# An antibody interface with a bacterial ABM domain

The antibody Fv studied here covers a mixed surface on a bacterial ABM domain-containing protein. A helical stretch presents hydrophobic side chains among acidic and basic ones, and beside it lie a patch of β-strand and a loop. Heavy-chain CDR-H3 reaches all three features, while the light chain lies along the helical stretch.

Target sequence: MSAKYSNVVRFMVKPGMNDAFEKAVHSGGGLHNGELHQVFIKTGDRSYCGWSFWESEEAMVAARPELIEYLDTCREYLEEISPELGVTDPVSGPVIHDISRD

Starting Fv: VH: EVQLVESGGGLVKPGGSLRLSCAASGFTFSKFSMHWVRQTPEKRLEWVATITGERGYIYFPDSVKGRFTISRDNAKNSLYLQMNSLRAEDTAVYYCARDKTANWLYDYPIFGVWGQGTTVTVSS VL: DIVMTQTPLSLSVTPGQPASISCKSSQRIGLKSKSYGVNWYLQKPGQSPQLLIYYTSKRASGVPDRFSGSGSGTDFTLKISRVEAEDVGVYYCMQGKYFPLTFGGGTKVEIK

Here is the predicted structure of the unmutated complex.
Amino acid sequence: MSAKYSNVVRFMVKPGMNDAFEKAVHSGGGLHNGELHQVFIKTGDRSYCGWSFWESEEAMVAARPELIEYLDTCREYLEEISPELGVTDPVSGPVIHDISRD
Amino acid sequence: EVQLVESGGGLVKPGGSLRLSCAASGFTFSKFSMHWVRQTPEKRLEWVATITGERGYIYFPDSVKGRFTISRDNAKNSLYLQMNSLRAEDTAVYYCARDKTANWLYDYPIFGVWGQGTTVTVSS
Amino acid sequence: DIVMTQTPLSLSVTPGQPASISCKSSQRIGLKSKSYGVNWYLQKPGQSPQLLIYYTSKRASGVPDRFSGSGSGTDFTLKISRVEAEDVGVYYCMQGKYFPLTFGGGTKVEIK
């Protein structure tokens, strides 16, 4: 099944909170309804990026309560990125190219 | 610094229409979710509409769905509420509100900035 | 829809005394031990509502530390440790987790 929509969310963790944040991510359970794939990467000393792929834009929008609940499990470990962004910096869009092995 | 100014309120008969406007300044308008919230004569607050930043997802409660339309013009820093088929129970002060953050998906709506309101009266 | 029930409907408080406002939701808002989905707004006489508390317990910019919010599950509380004359007005809770967004009925705070 090919993803039609994707979002990327950037995070900054508070000093000393990397391990707690990563533990919360690992404990977060499986994929949300309509989510096909999820990857978290560490992009710097205290920076992370969560990347999700969805069946459709509608599926991602419908998952909002579950996505917020997932954020709530780690919110206390997150630093405010800016007053305007708060603790998350999201971007989303349609998938325009998707290639996989096998 | 951040300002929201509503306009377009007035007296209208049941079944009539009004278009409310909200002029925004002091922030990057296109990034923020914007909301309409109304306060009834009984002083209850009721959420009326949301349009998110960026992708522009739109939400309404059932009480106004199909009668009200929310839109934004990011080039003019303006938010609109088109109200059709107005009823007496739509009588309220209508506030424009900006979300506290530019997050539309992963965070709770938080009405961080409010305008001064514009009064809509629906009466025979 | 989630109903937010505020109690009491009104408070009359001697200056310098504490006040407490309860907000109960008809459904669970967030995790059993952690809830961030309730905001509090204050509407002072003749003014628009203003944000007071967000994420259940975080004070908005410029809000004095005598205001505190707490709660989880279905039970949420706003406390004012020492009420001052400038605190008069109507306090509203709101849940933001589920659409439609819903407010409590309001609690009017007055000075004796």

Antibody residues carry the prefix H: or L: for the heavy or light chain, and target residues carry none. Numbering is sequential along each chain. Each candidate is compared with the parent sequence, meaning the best design so far, and replaces it only if the modelled interface improves. All structures and effects on binding come from computation rather than experiment.

## CDR-H3 and the surrounding rim

The first candidate carries H:N103Y. In CDR-H3, H:N103 hydrogen-bonds to the side chain and backbone of T88 and rests against P90. The modelled interface is essentially unchanged, so the starting Fv remains the parent sequence. Tyrosine keeps the P90 contact without the hydrogen bonds, suggesting that they are dispensable or offset by changes elsewhere, such as a new salt bridge from L:K58 to E80.

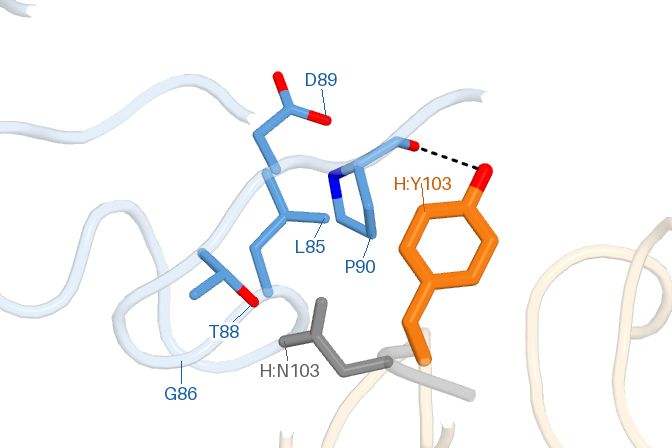
H:N103Y near T88 and P90, with the old side chain in gray, the new one in orange and target residues in blue. The close-ups each come from a single predicted structure, whose polar contacts are dashed; the text follows the consensus of the predictions, so the two can differ.

In CDR-H1, H:F32Y adds a hydroxyl to a ring that lies against E84. The modelled interface holds steady. Tyrosine makes the same contact, and its hydroxyl appears to find no partner on the target.

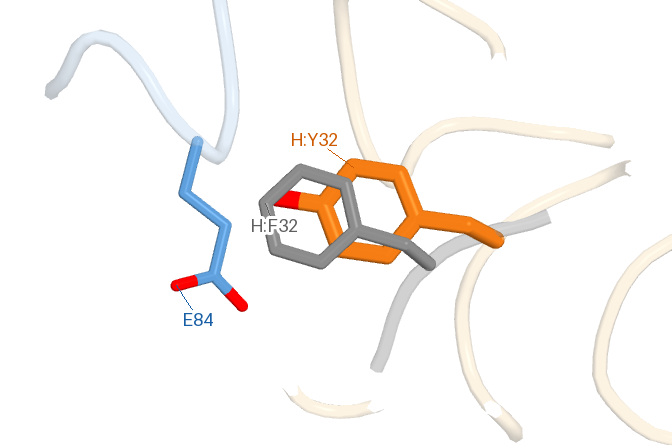
H:F32Y beside target residue E84.

The next candidate combines H:K100N, H:L105E and H:Y106E in CDR-H3. H:K100 only grazes P83, whereas H:L105 sits against M60, R64 and L67, and H:Y106 against V9, L67 and T88. The modelled interface deteriorates sharply, and the Fv can no longer be placed reliably on the target. Burying carboxylates against largely nonpolar groups is a likely cause, since they must shed water for little return, but no single mutation can be blamed.

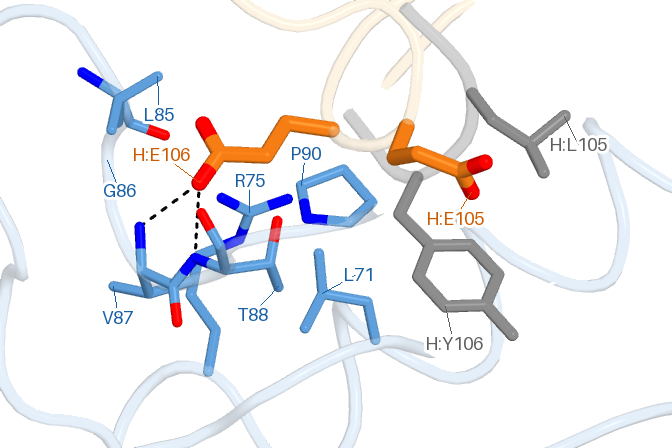
H:L105E and H:Y106E, with target residues including L71, T88 and P90.

L:L31A shortens a CDR-L1 leucine that touches E69, D72 and T73. This makes little difference to the modelled interface. Alanine retains only E69 as a partner, now with a backbone hydrogen bond, and L:Y98 loses contact with P65. The leucine's bulk seems unnecessary on this polar surface.

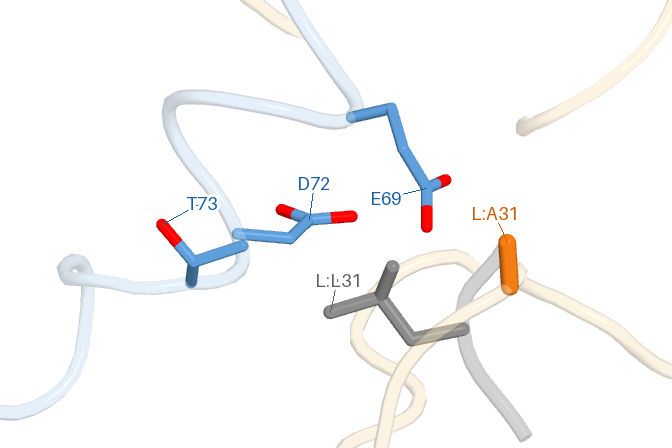
L:L31A beside E69, D72 and T73.

H:R55F, H:A102N and L:R28H are tested together. In CDR-H2, H:R55 forms a salt bridge with E57 and a hydrogen bond with Y5. H:A102 in CDR-H3 pairs backbone to backbone with E84, and L:R28 in CDR-L1 has no persistent partner. The modelled interface neither improves nor deteriorates appreciably. H:F55 lies against S92 and G93, H:N102 merely brushes L85 and P90, and L:H28 stays unengaged. Several polar links disappear, so either they contribute little or the new packing compensates.

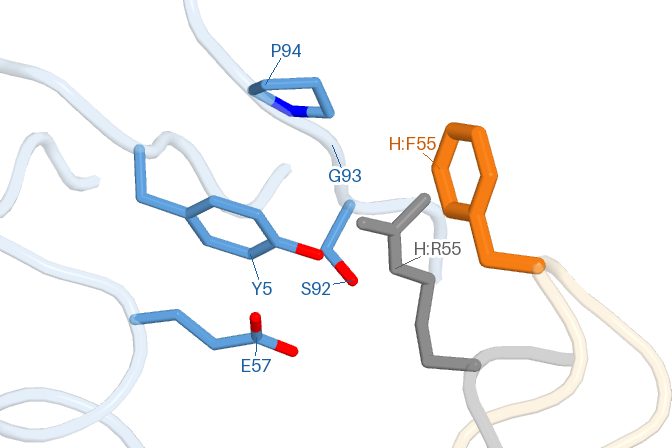
H:R55F with Y5, E57, S92, G93 and P94.

## The helical face around D72

H:Y108I replaces a CDR-H3 tyrosine that lies across I68 and D72 and hydrogen-bonds to the latter. The modelled interface deteriorates. Isoleucine still meets I68 but not D72, which also loses its contact with L:L31. This position appears to need both a nonpolar body and a polar tip that reaches the aspartate.

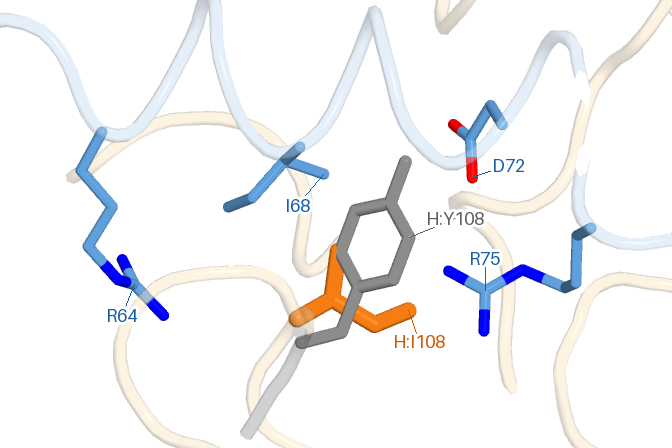
H:Y108I among R64, I68, D72 and R75.

L:L31R returns to the leucine beside E69, D72 and T73, this time with a positive charge. The modelled interface stays much the same. Arginine forms salt bridges with E66 and E69, but on an exposed surface these may barely repay the cost of displacing water. As with alanine, the result suggests a tolerant position.

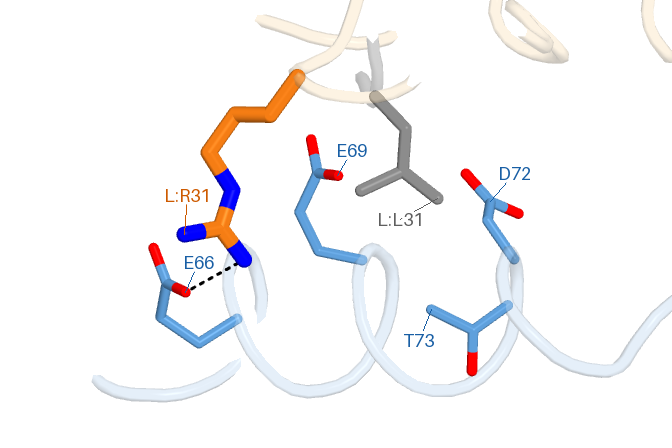
L:L31R with E66, E69, D72 and T73.

Another candidate joins H:K100Y and H:T101A with L:Y36H. H:K100 skims P83, H:T101 rests on L85, and L:Y36 in CDR-L1 covers D72 and R75. Here the modelled interface deteriorates. H:Y100 remains marginal and L:H36 keeps the same partners, but H:A101 makes only glancing contact with the target loop, and H:N103 loses its bond to the T88 backbone. Looser packing on the loop is a plausible cause, although the other mutations may contribute.

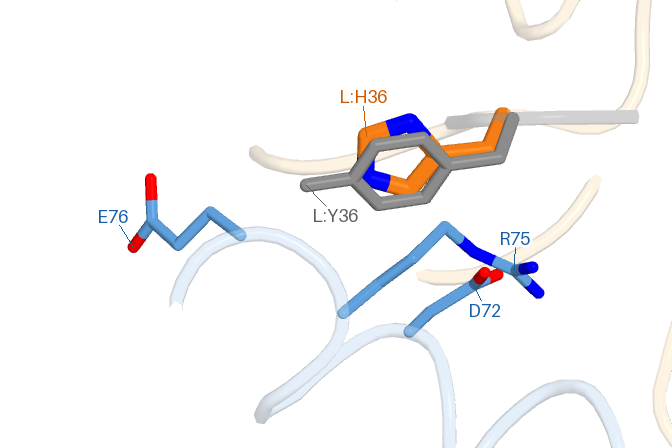
L:Y36H beside D72, R75 and E76.

## The middle of CDR-H3 and target R75

H:N103S, H:W104F and H:D107N alter CDR-H3 together. H:N103 engages T88 and P90, H:W104 touches M60, and H:D107 forms a salt bridge with R75. The result is a deterioration of the modelled interface. Serine keeps P90 and a hydrogen bond to T88, phenylalanine shifts to R64, and H:N107 makes a backbone hydrogen bond to R64 but no salt bridge. Losing the charge opposite R75 may matter, as may shrinking the tryptophan.

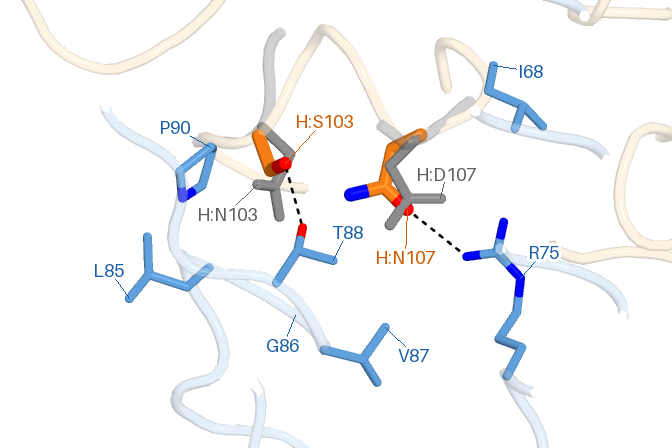
H:N103S and H:D107N, with target residues including R75, T88 and P90.

The next combination is H:Y57L, H:D107Y and L:F99Y. In CDR-H2, H:Y57 lies against E57 and V61 and hydrogen-bonds to E57. H:D107 pairs with R75, and L:F99 in CDR-L3 just reaches R64. Again the modelled interface deteriorates. H:L57 keeps only V61, and L:Y99 remains peripheral. H:Y107 hydrogen-bonds to R75 and the V87 backbone and touches G86, yet the salt bridge is gone and H:Y108 parts from D72. The added contacts apparently fail to replace those lost.

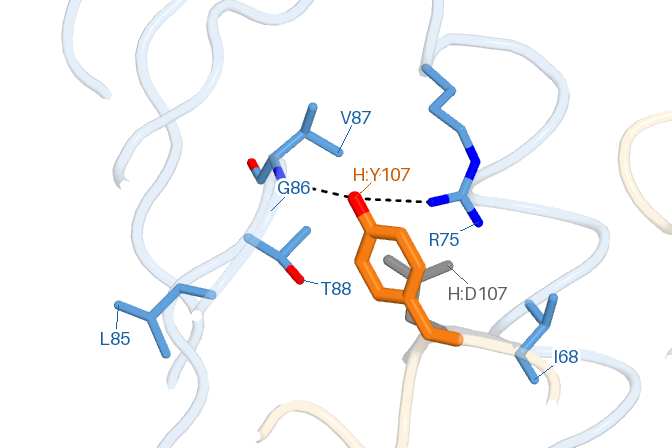
H:D107Y, with target residues including R75, G86 and V87.

H:L105V, H:D107F and L:F99E change the leucine against M60, R64 and L67, the aspartate paired with R75, and the phenylalanine near R64. The modelled interface deteriorates severely, leaving no trustworthy arrangement from which to read contacts. A shorter side chain at H:105 and a lost charge at H:107 could both contribute. That reading fits the earlier candidates, although neither position is ever mutated alone.

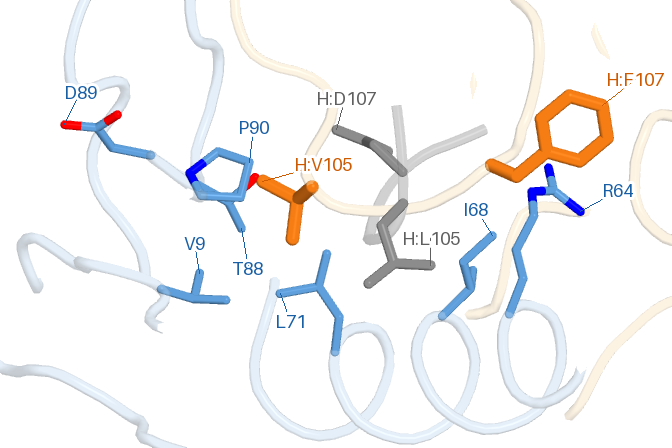
H:L105V and H:D107F laid onto the parent sequence's pose, with target residues including V9, R64, I68 and L71.

## The flanks of CDR-H3 and the neighboring loops

Still in the starting Fv, H:Y108R exchanges the tyrosine that touches I68 and hydrogen-bonds to D72. The modelled interface improves, and this candidate becomes the parent sequence. Arginine preserves the I68 contact and forms a salt bridge with D72, despite the like charge of nearby R75. Its long stem and charged tip probably serve both roles of the tyrosine, with a stronger attraction to the aspartate.

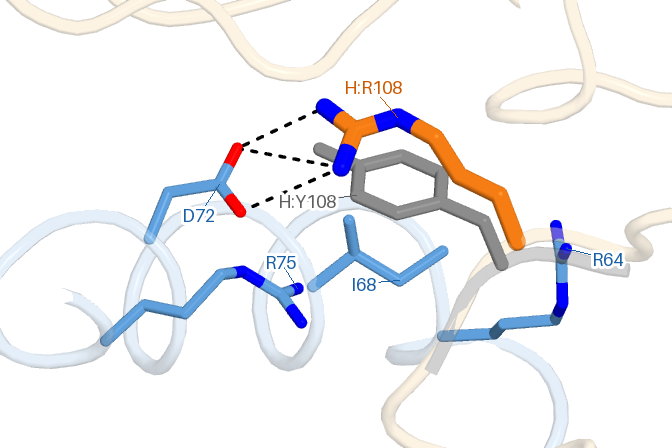
H:Y108R among R64, I68, D72 and R75.

H:P109I changes the adjacent proline, which makes only slight contact with R64. The modelled interface improves further, and the mutation is carried forward. Isoleucine is just as marginal, and L:F99 loses its packing against R64, so the contacts do not explain the gain. Releasing proline's constraint on the backbone is one possibility.

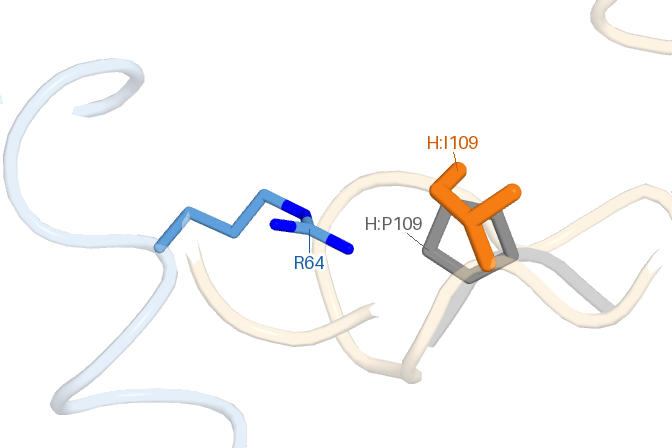
H:P109I near R64.

H:I58T alters a CDR-H2 residue with no lasting contact on the target. The modelled interface is effectively the same, and the parent sequence stands. Threonine also stays clear of the target, which probably accounts for the lack of effect.

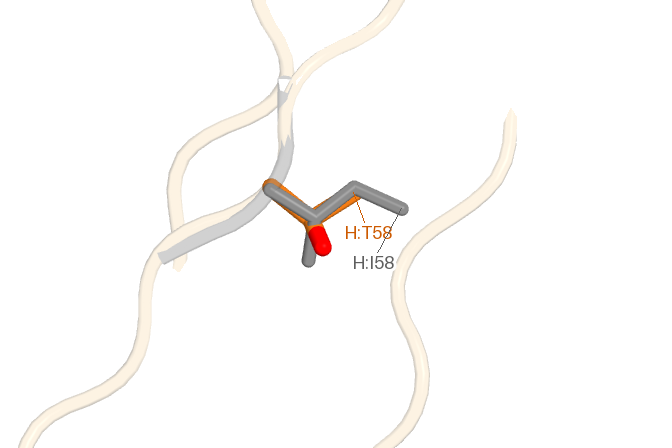
H:I58T, with no target residue close enough to be drawn.

H:I58T then appears together with H:T101Y and, in CDR-L1, L:V38A. Of the original residues, only H:T101 steadily touches the target, at L85. With this set the modelled interface improves, and all three mutations enter the parent sequence. H:Y101 spreads across P83, L85 and G86, while H:T58 and L:A38 remain out of contact. Elsewhere H:L105 gains V61 and H:D107 gains L71, as H:N103 releases T88 and P90. Broader coverage of the loop by the ring is an attractive explanation, but indirect effects of the other mutations cannot be excluded.

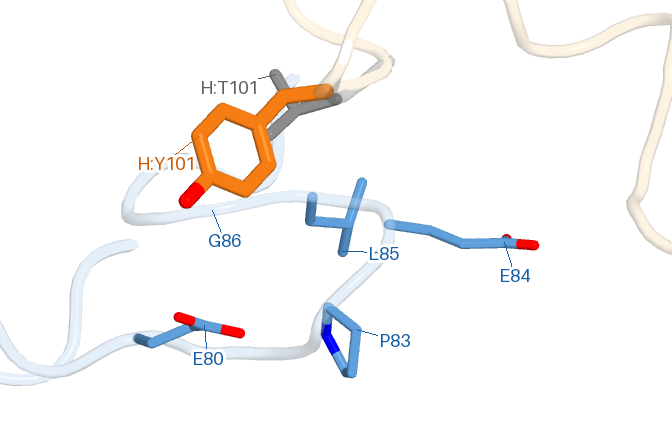
H:T101Y with E80, P83, E84, L85 and G86.

H:R108P replaces the arginine that lies on I68 and pairs with D72. The modelled interface deteriorates, so arginine is retained. Proline only skims R64, I68 and R75, and renewed hydrogen bonds from H:N103 to T88 evidently do not compensate. Like isoleucine, proline offers D72 no polar partner, and it may also distort the loop.

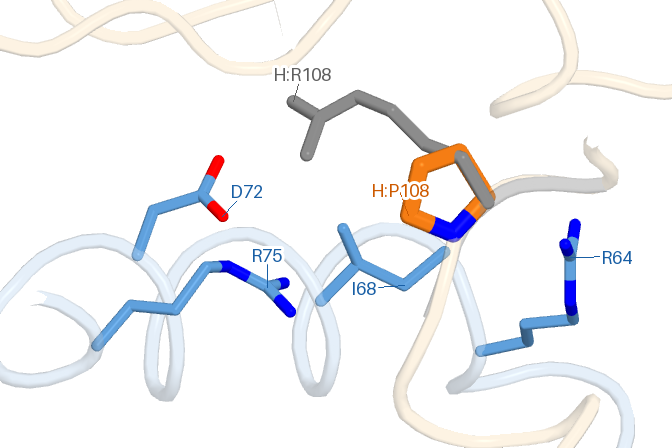
H:R108P among R64, I68, D72 and R75.

In CDR-L3, L:K97L replaces a lysine that lies along P65, I68 and E69, forms a salt bridge with E69, and bonds through its backbone to R64. Little changes in the quality of the modelled interface, and lysine stays. Leucine preserves the backbone bond and the packing against P65 and I68, suggesting that the charge is expendable.

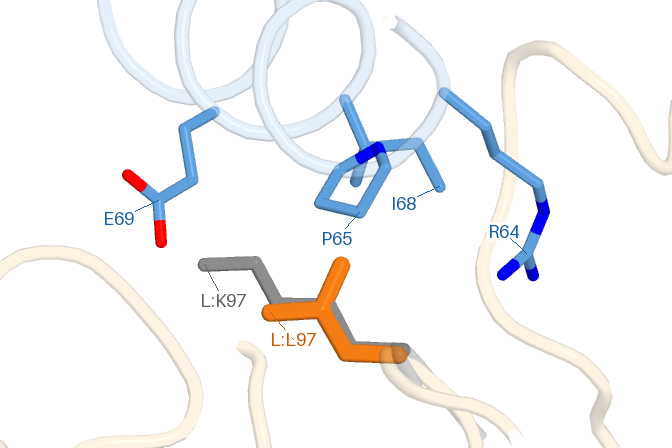
L:K97L with R64, P65, I68 and E69.

H:K31R exchanges a CDR-H1 lysine that has no stable partner on the target. The modelled interface remains comparable, and the mutation is not kept. Arginine brushes L85 and D89, probably too lightly to matter.

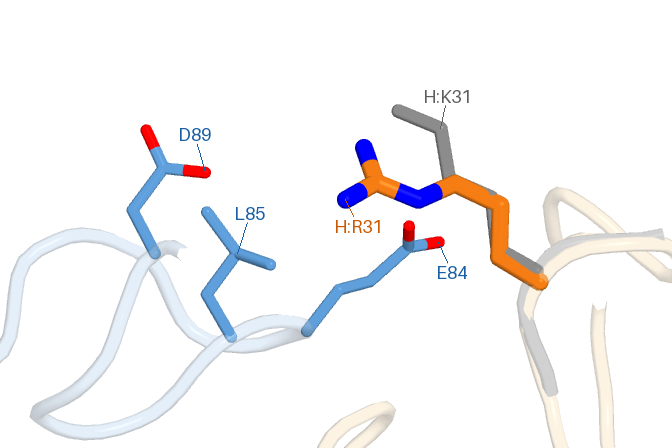
H:K31R near E84, L85 and D89.

## The interface as a whole

The best design carries H:I58T, H:T101Y, H:Y108R, H:P109I and L:V38A. Its modelled interface is greatly improved over that of the starting Fv and is predicted with confidence.

Final Fv: VH: EVQLVESGGGLVKPGGSLRLSCAASGFTFSKFSMHWVRQTPEKRLEWVATITGERGYTYFPDSVKGRFTISRDNAKNSLYLQMNSLRAEDTAVYYCARDKYANWLYDRIIFGVWGQGTTVTVSS VL: DIVMTQTPLSLSVTPGQPASISCKSSQRIGLKSKSYGANWYLQKPGQSPQLLIYYTSKRASGVPDRFSGSGSGTDFTLKISRVEAEDVGVYYCMQGKYFPLTFGGGTKVEIK

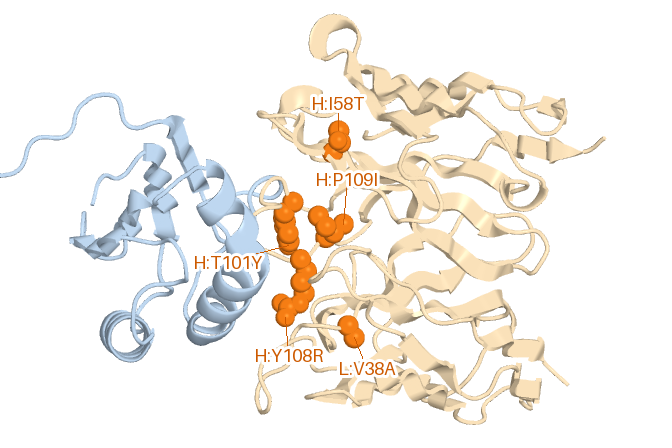
The final complex, with the target in pale blue, the Fv in pale orange and side chains that differ from the start as orange spheres.

The predictions favor an interface carried by CDR-H3, with nonpolar packing beside complementary charges. H:W104, H:L105 and H:Y106 supply large hydrophobic side chains to the surface formed by V9, M60, V61, R64, L67 and P90. An acidic residue at H:107 meets R75, and a long basic residue at H:108 crosses I68 to reach D72. The evidence is clearest for H:108, where single mutations place arginine above tyrosine, and tyrosine above isoleucine. Isoleucine is preferred to proline at H:109, and an aromatic ring at H:101 appears to suit the loop around L85, although that support comes from a combined change.

Around this center, L:Y36 and L:Y55 lie against R75, L:K34 pairs with E76, and H:R55 and H:Y57 engage E57. Positions H:31, H:32, H:103, L:31 and L:97 tolerate the single substitutions tried, and salt bridges to E69 bring little predicted benefit. The predictions argue against acidic side chains at H:105 and H:106, against removing the charge at H:107, and against any residue at H:108 that leaves D72 without a polar partner.